Engineer: The target is a glycosyl hydrolase from a Paenibacillus species, possibly a single domain of it: MNRAGDGSTDKDWKYTYNQGVYIGAAIELYRIKGQAAYLEDARQTFSAAVKELADPQSGILPDEGNGDGGLFKGILVRYAAEWVKADPEVSEAVSFLHRNAERLWESGKGADGALFGTDWSRPPAGIVQLSSQLSGIKLLERMAELSRITGS

The starting minibinder is: HLALLMRLFRVLRRLKDENLDKYAPVFKEVELNVNSSPKQLIEKTMSDFKSAVKKRGISESDFKKEFDEIEKELN

Here is the predicted structure of the unmutated complex.
């Protein structure tokens, strides 16, 4: 169940989670009801999430810290990827995912290339929570999948 | 061992996608040392994950087959 504006003072990581869940709900309603308005809801939500959360020049999602923050960044990635599967012509979602994946691959890998931290623009240091690691894995997996779909 | 480590992470990512509420506390507890080798990461992550799951009374049925396959290939 997704409720935008649930009355809490959201931190950046809660915001990322809520936006991802809302995008997913809009895509599911589109699949059920077939109305283009739901795709437009997903687009507007995605555009707002990127505008509020990502660096305005780089387009990279922020360091949301350990714990729940590490999990939630991957959730936005999940639902943006589901949006691209439902509507392959959403170039802005493809560009967003590609930009973050490229940054993670070029700048965010650990020494052996296997580990990813909470900040996708710099290598992890010391200890990585599995939750953060799985968000990085998710991003790279979804980009590989989308490259096959979009030809990019 | 790197390819096997990535396979382990893909298994765990599927658990996250399928059962986030169930496994979120486990994913937040298990830690990875960036200085460990891929083999050390596989061994410690699997051991720590099983231990964290057992502590919480969660059945291994969702991942046991894949973990057994990874352990077989590790040796």
């Amino acid at each position: 169940m997704n409720r935008a504006g649930d009355g809490s003072t959201d931190k950046d990581w809660k915001y990322t989670y809520n936006q991802g869940v809302y995008i997913g709900a809009a895509i599911e309603l589109y699949r059920i009801k077939g109305q283009a308005a739901y795709l437009e809801d997903a687009r507007q939500t995605f555009s707002a999430a990127v505008k509020e959360l990502a660096d305005p020049q780089s387009g990279i999602l922020p360091d949301e810290g350990n714990g729940d923050g590490g999990l939630f960044k991957g959730i936005l990635v999940r639902y943006a990827a589901e949006w691209v599967k439902a509507d392959p012509e959403v170039s802005e979602a493809v560009s967003f995912l590609h930009r973050n994946a490229e940054r993670l691959w070029e700048s965010g890998k650990g020494a052996d290339g296997a580990l990813f931290g909470t900040d996708w623009s710099r290598p992890p240091a010391g200890i990585v929570q599995l939750s953060s690691q799985l968000s990085g894995i998710k991003l790279l997996e979804r980009m590989a999948e989308l490259s096959r779909i979009t030809g990019s | 061992h790197l390819a096997l480590l990535m396979r382990l992470f893909r298994v765990l990512r599927r658990l996250k996608d399928e059962n986030l509420d169930k496994y979120a506390p486990v994913f937040k507890e298990v830690e990875l040392n960036v200085n460990s080798s891929p083999k050390q990461l596989i061994e410690k992550t699997m051991s720590d994950f099983k231990s964290a799951v057992k502590k919480r009374g969660i059945s291994e049925s969702d991942f046991k087959k894949e973990f057994d396959e990874i352990e077989k290939e590790l040796n």

Analyst: All structures and outcomes here come from prediction, not measurement, and real binding may differ.

Engineer: How would you describe the impact of the binder swaps M6L, K16L and K28F?

Analyst: Positive, the predictions suggest, so this becomes the best design so far. Phe28 gives up lysine's salt bridge to target Asp68 but adds contact with target Ser131. Leu16 loses lysine's hydrogen bonds, and both new leucines only graze the target. Nonpolar side chains may suit this largely hydrophobic surface, but no single swap can take credit.

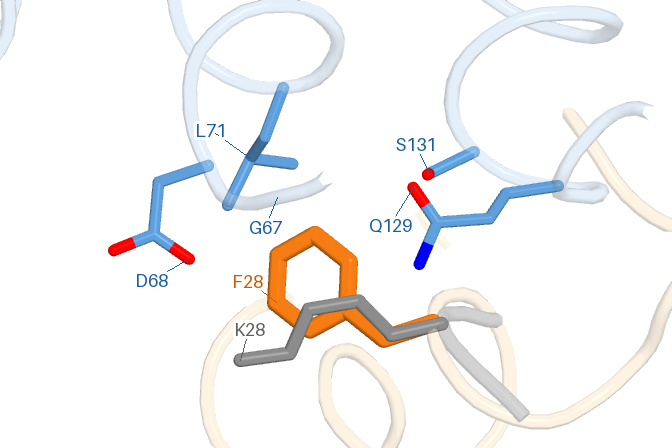
K28F near target Asp68, Leu71 and Ser131, with the old side chain gray, the new one orange and target residues blue. In every panel, a dashed line is a polar contact in that particular model; the discussion ignores those that don't recur across predictions.

Engineer: Could E31R give the binder a tighter hold?

Analyst: No, the predicted hold stays similar, so Glu31 remains. Arginine keeps the contact with target Ile127 and also reaches Gln129. Charge seems unimportant at this strand position.

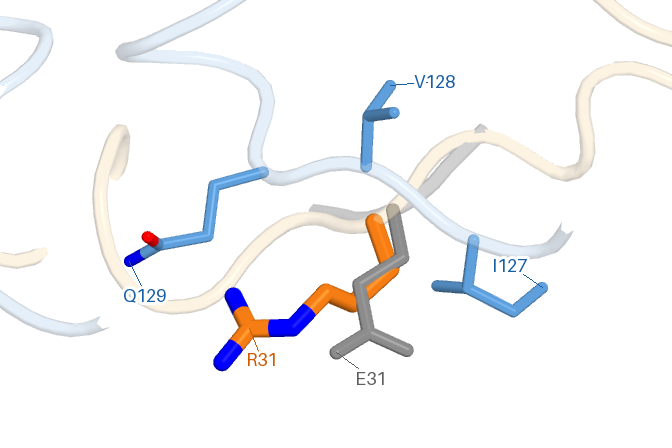
E31R beside target Ile127, Val128 and Gln129.

Engineer: Does L41F bring stronger binding than the best design so far?

Analyst: No, predicted binding weakens sharply. Leu41, in the binder's third helix, rests against target Leu115. With phenylalanine no reliable complex emerges, perhaps because the ring is too bulky.

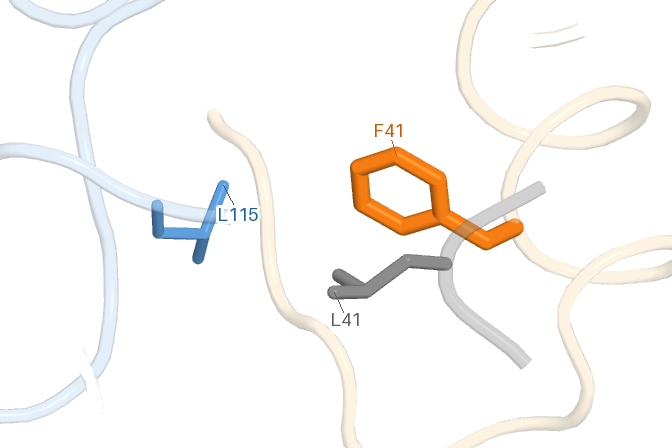
L41F beside target Leu115.

Engineer: Would R10Q with E31N tighten or loosen the grip?

Analyst: Neither, by prediction. Gln10 hydrogen-bonds to target Glu141, which arginine already touched, and Asn31 still meets target Ile127. Both positions apparently tolerate neutral polar groups, but neither swap is kept.

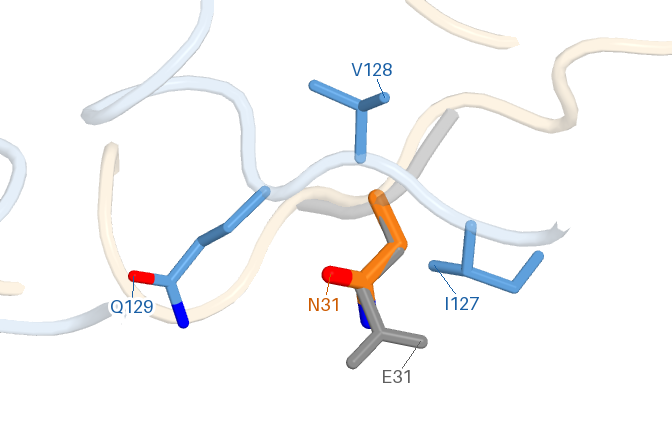
E31N beside target Ile127, Val128 and Gln129.

Engineer: Should R10D with L12I be avoided?

Analyst: Yes, binding is expected to drop. Asp10 puts a negative charge near target Glu141. Ile12 keeps target Leu130 but loses Leu134, and the binder's Phe9 and Leu32 lose contacts too. Repulsion, poorer packing or both could be responsible.

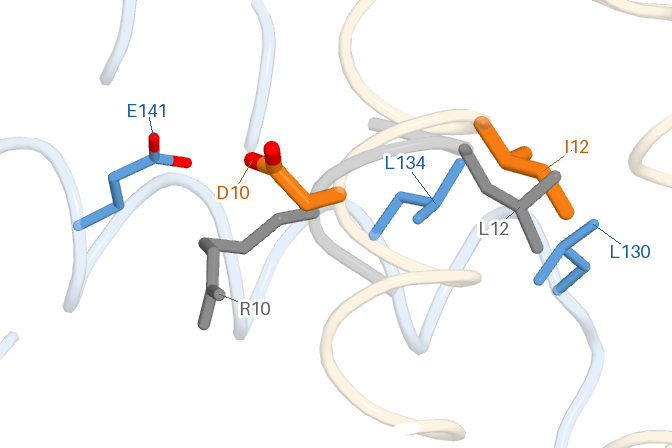
R10D and L12I with target Leu130, Leu134 and Glu141.

Engineer: What impact do N19H, A24K and F28K have together?

Analyst: Negligible, by prediction, so they are left out. Binder position 19 makes no lasting target contact either way. Lys24 leans on target Leu71 more than alanine did, while Lys28 regains the Asp68 salt bridge and loses Ser131. A ring at 28 seems dispensable in this combination.

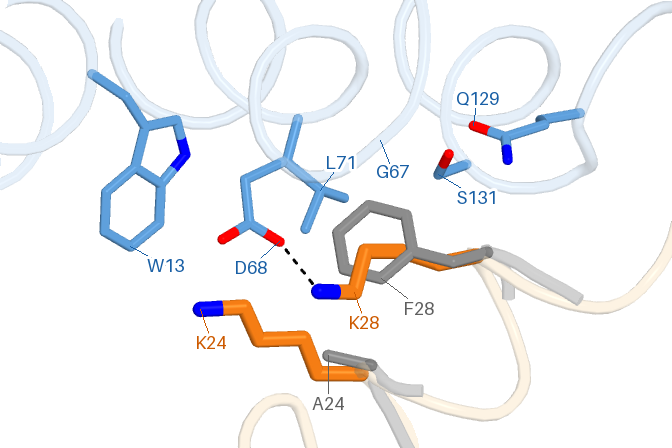
F28K and A24K near target Asp68, Leu71 and Ser131.

Engineer: Could F28P, L32Q and N33T tighten the hold?

Analyst: No, the predicted hold is far looser, with no dependable placement on the target. Previously Phe28 covered target Leu71, Leu32 met Val128 and Gln133, and Asn33 touched Ile127. Proline may distort the binder's second helix, or glutamine may be too polar for its site, but the effects can't be separated.

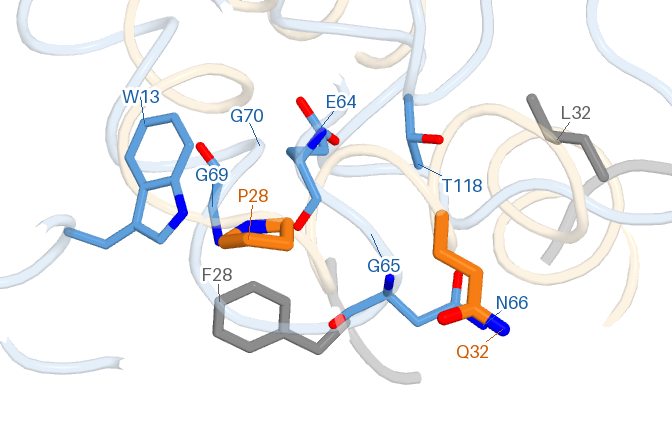
F28P and L32Q, with the variant overlaid on the earlier design's pose, near target Trp13, Glu64, Asn66 and Thr118.

Engineer: Does R13M with F28Y strengthen binding?

Analyst: No, computed binding roughly matches the best design so far, which stands. Met13 trades arginine's salt bridge with target Glu141 for nonpolar contact with Leu134 and Ile137, and binder Arg10 takes over the bridge. Tyr28 hydrogen-bonds to target Asp68 but loses Ser131. These exchanges may cancel.

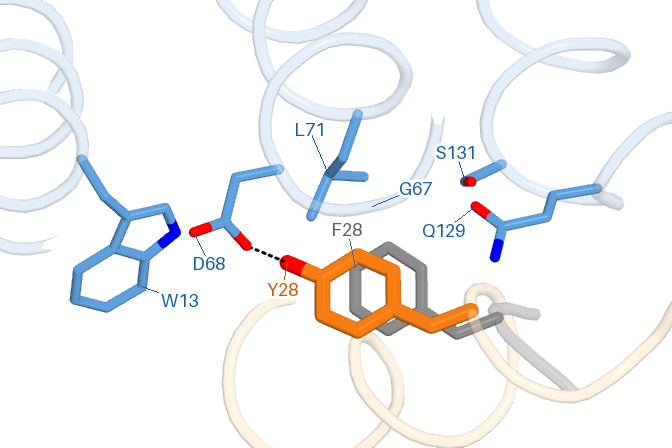
F28Y near target Asp68, Leu71 and Ser131.

Engineer: Would R10K tighten or loosen the grip?

Analyst: Neither is expected, so Arg10 stays. Lysine keeps the positive charge but only brushes target Glu141, suggesting that close contact there adds little.

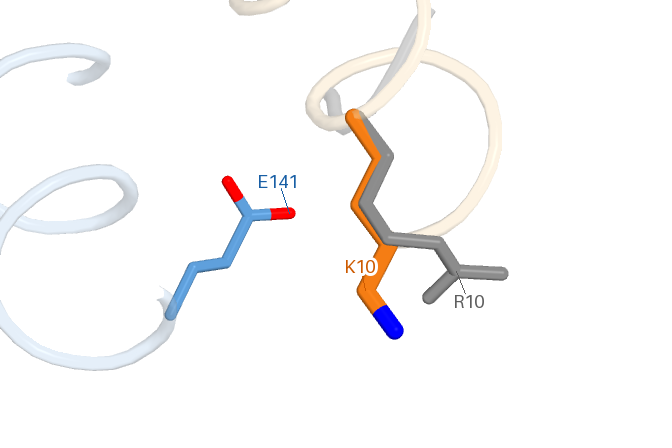
R10K beside target Glu141.

Engineer: Should L32W be avoided?

Analyst: Yes, predicted binding falls steeply. Binder Leu32 pairs its backbone with target Val128 and fits its side chain against Val128 and Gln133. Tryptophan yields no trustworthy complex, probably because it outgrows that space.

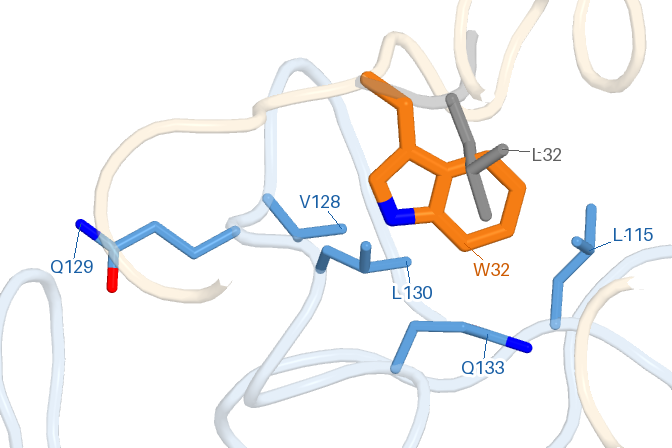
L32W among target Leu115, Val128, Leu130 and Gln133.

Engineer: How would you describe the impact of F9S, L16Y and L32F?

Analyst: Strongly negative, by prediction. Binder Phe9 spans target Leu115, Leu130, Gln133, Leu134 and Ile137, whereas serine only skims Ile137. Phe32 keeps the backbone pairing but shifts from target Gln133 to Leu130. Tyr16 gains hydrogen bonds to the backbone of target Leu71 and Ile75. Losing the ring at 9 is a plausible cause, though it isn't isolated.

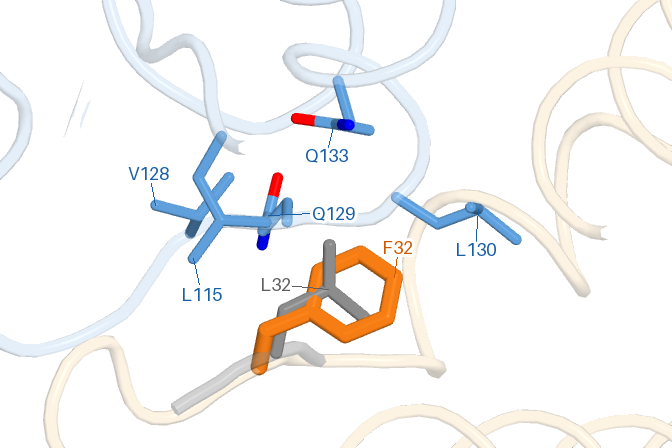
L32F among target Leu115, Val128, Leu130 and Gln133.

Engineer: Could F28Q with F49W give a tighter hold?

Analyst: No, a looser hold is expected. Gln28 hydrogen-bonds to target Asp68 but leaves Leu71 and Ser131. Trp49 still touches target Leu130, yet binder Leu12 and Leu32 lose contacts. Uncovering Leu71 or crowding the residues around Leu130 could explain it.

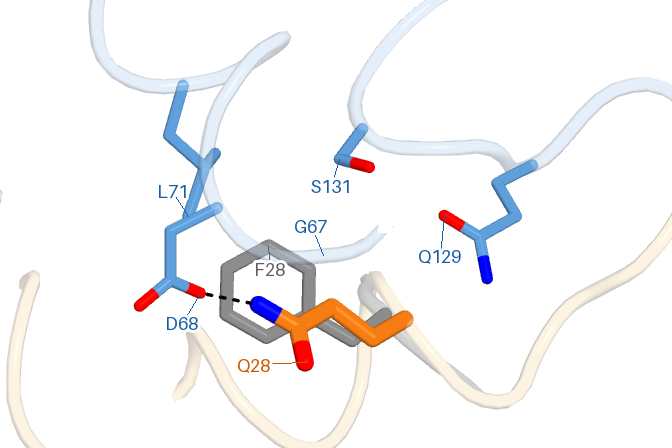
F28Q near target Asp68, Leu71 and Ser131.

Engineer: Does L20Y with L32V bring stronger binding?

Analyst: No, modelled binding is much weaker. Tyr20 sits against target Leu71, which leucine only grazed. Val32 keeps the backbone pairing, but its side chain leaves target Val128 and Gln133 for Leu130. Valine may underfill the site, though tyrosine could share the blame.

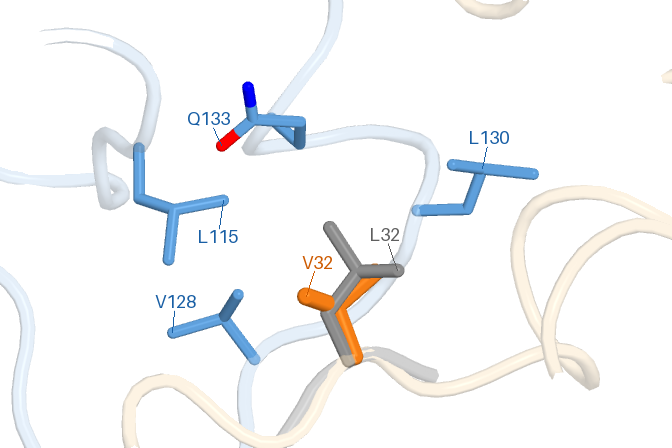
L32V among target Leu115, Val128, Leu130 and Gln133.

Engineer: Would R13N tighten or loosen the grip?

Analyst: Tighten it, the predictions say, making this the best design so far. Arginine bridged to target Glu141 but sat near the positive Arg142. Asn13 hydrogen-bonds to target Lys138 and the Leu134 backbone, while binder Arg10 bridges to Glu141. The variant with Met13 also removed the charge without gaining, so the new hydrogen bonds may matter.

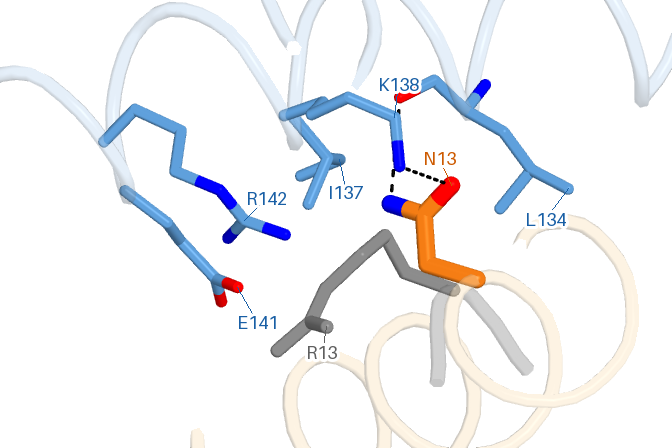
R13N near target Leu134, Lys138, Glu141 and Arg142.

Engineer: Should F27P be avoided?

Analyst: Not necessarily; it is predicted to be neutral, and Phe27 stays. Proline preserves contact with target Leu130, Ser131 and Leu134 but, lacking an amide hydrogen, loses the backbone bond to Ser131. The contacts don't explain why that costs so little.

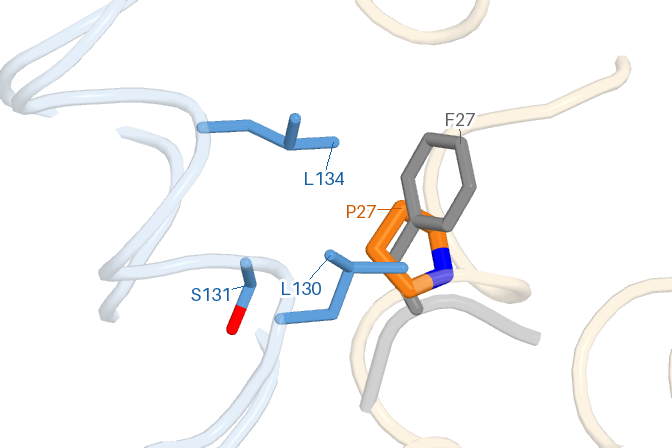
F27P beside target Leu130, Ser131 and Leu134.

Engineer: What impact does L16M with D21P have?

Analyst: The predicted impact is positive, and both are kept. Leu16 touched target Leu71, while the longer, flexible Met16 also reaches Gly74 and Lys138. Pro21 brushes target Tyr17, where aspartate had no lasting contact, and may stiffen the binder's second helix. Either could supply the gain.

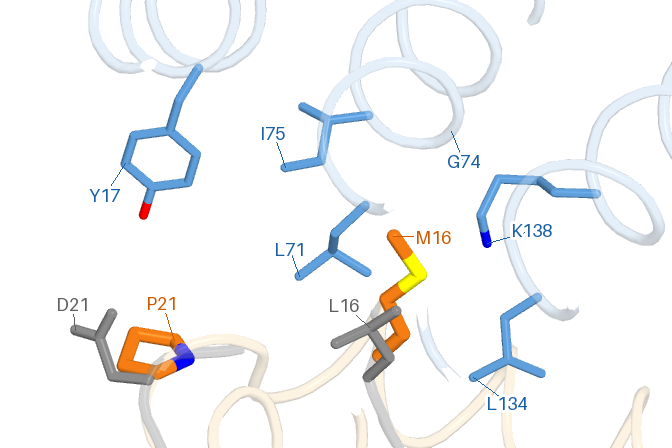
L16M and D21P near target Tyr17, Leu71, Gly74 and Lys138.

Engineer: Which design is best overall?

Analyst: The one with M6L, R13N, K16M, D21P and K28F, predicted to bind far better than the start: HLALLLRLFRVLNRLMDENLPKYAPVFFEVELNVNSSPKQLIEKTMSDFKSAVKKRGISESDFKKEFDEIEKELN

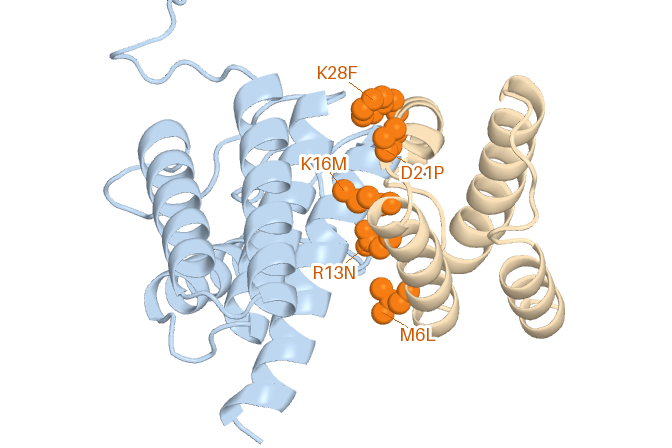
The final complex, target pale blue and binder pale orange, with side chains that differ from the start as orange spheres.

Engineer: What does this target want from a binder?

Analyst: The predictions favor hydrophobic cover for target Leu130, Leu134 and Ile137, supplied by binder Phe9, Leu12 and Phe27, though proline also serves at 27. Around target Leu71 they favor Met16, Leu20 and a side chain at 28 that reaches it, such as phenylalanine.

Binder Val30, Leu32 and Val34 pair their backbones with target Leu130, Val128 and Gly126. Leucine looks best at 32 and 41, while 31 tolerates varied polar residues.

At the charged edge, the predictions favor a short hydrogen-bonding residue at binder 13 and a positive or neutral polar one at 10. Binder Asp17 forms salt bridges with target Arg78, Lys138 and Arg142, though no variant tests it.

The clearest things to avoid are tryptophan at 32 and phenylalanine at 41. Other replacements at 32, serine at 9, aspartate at 10 and tryptophan at 49 are also suspect, but appear only in combination with other swaps.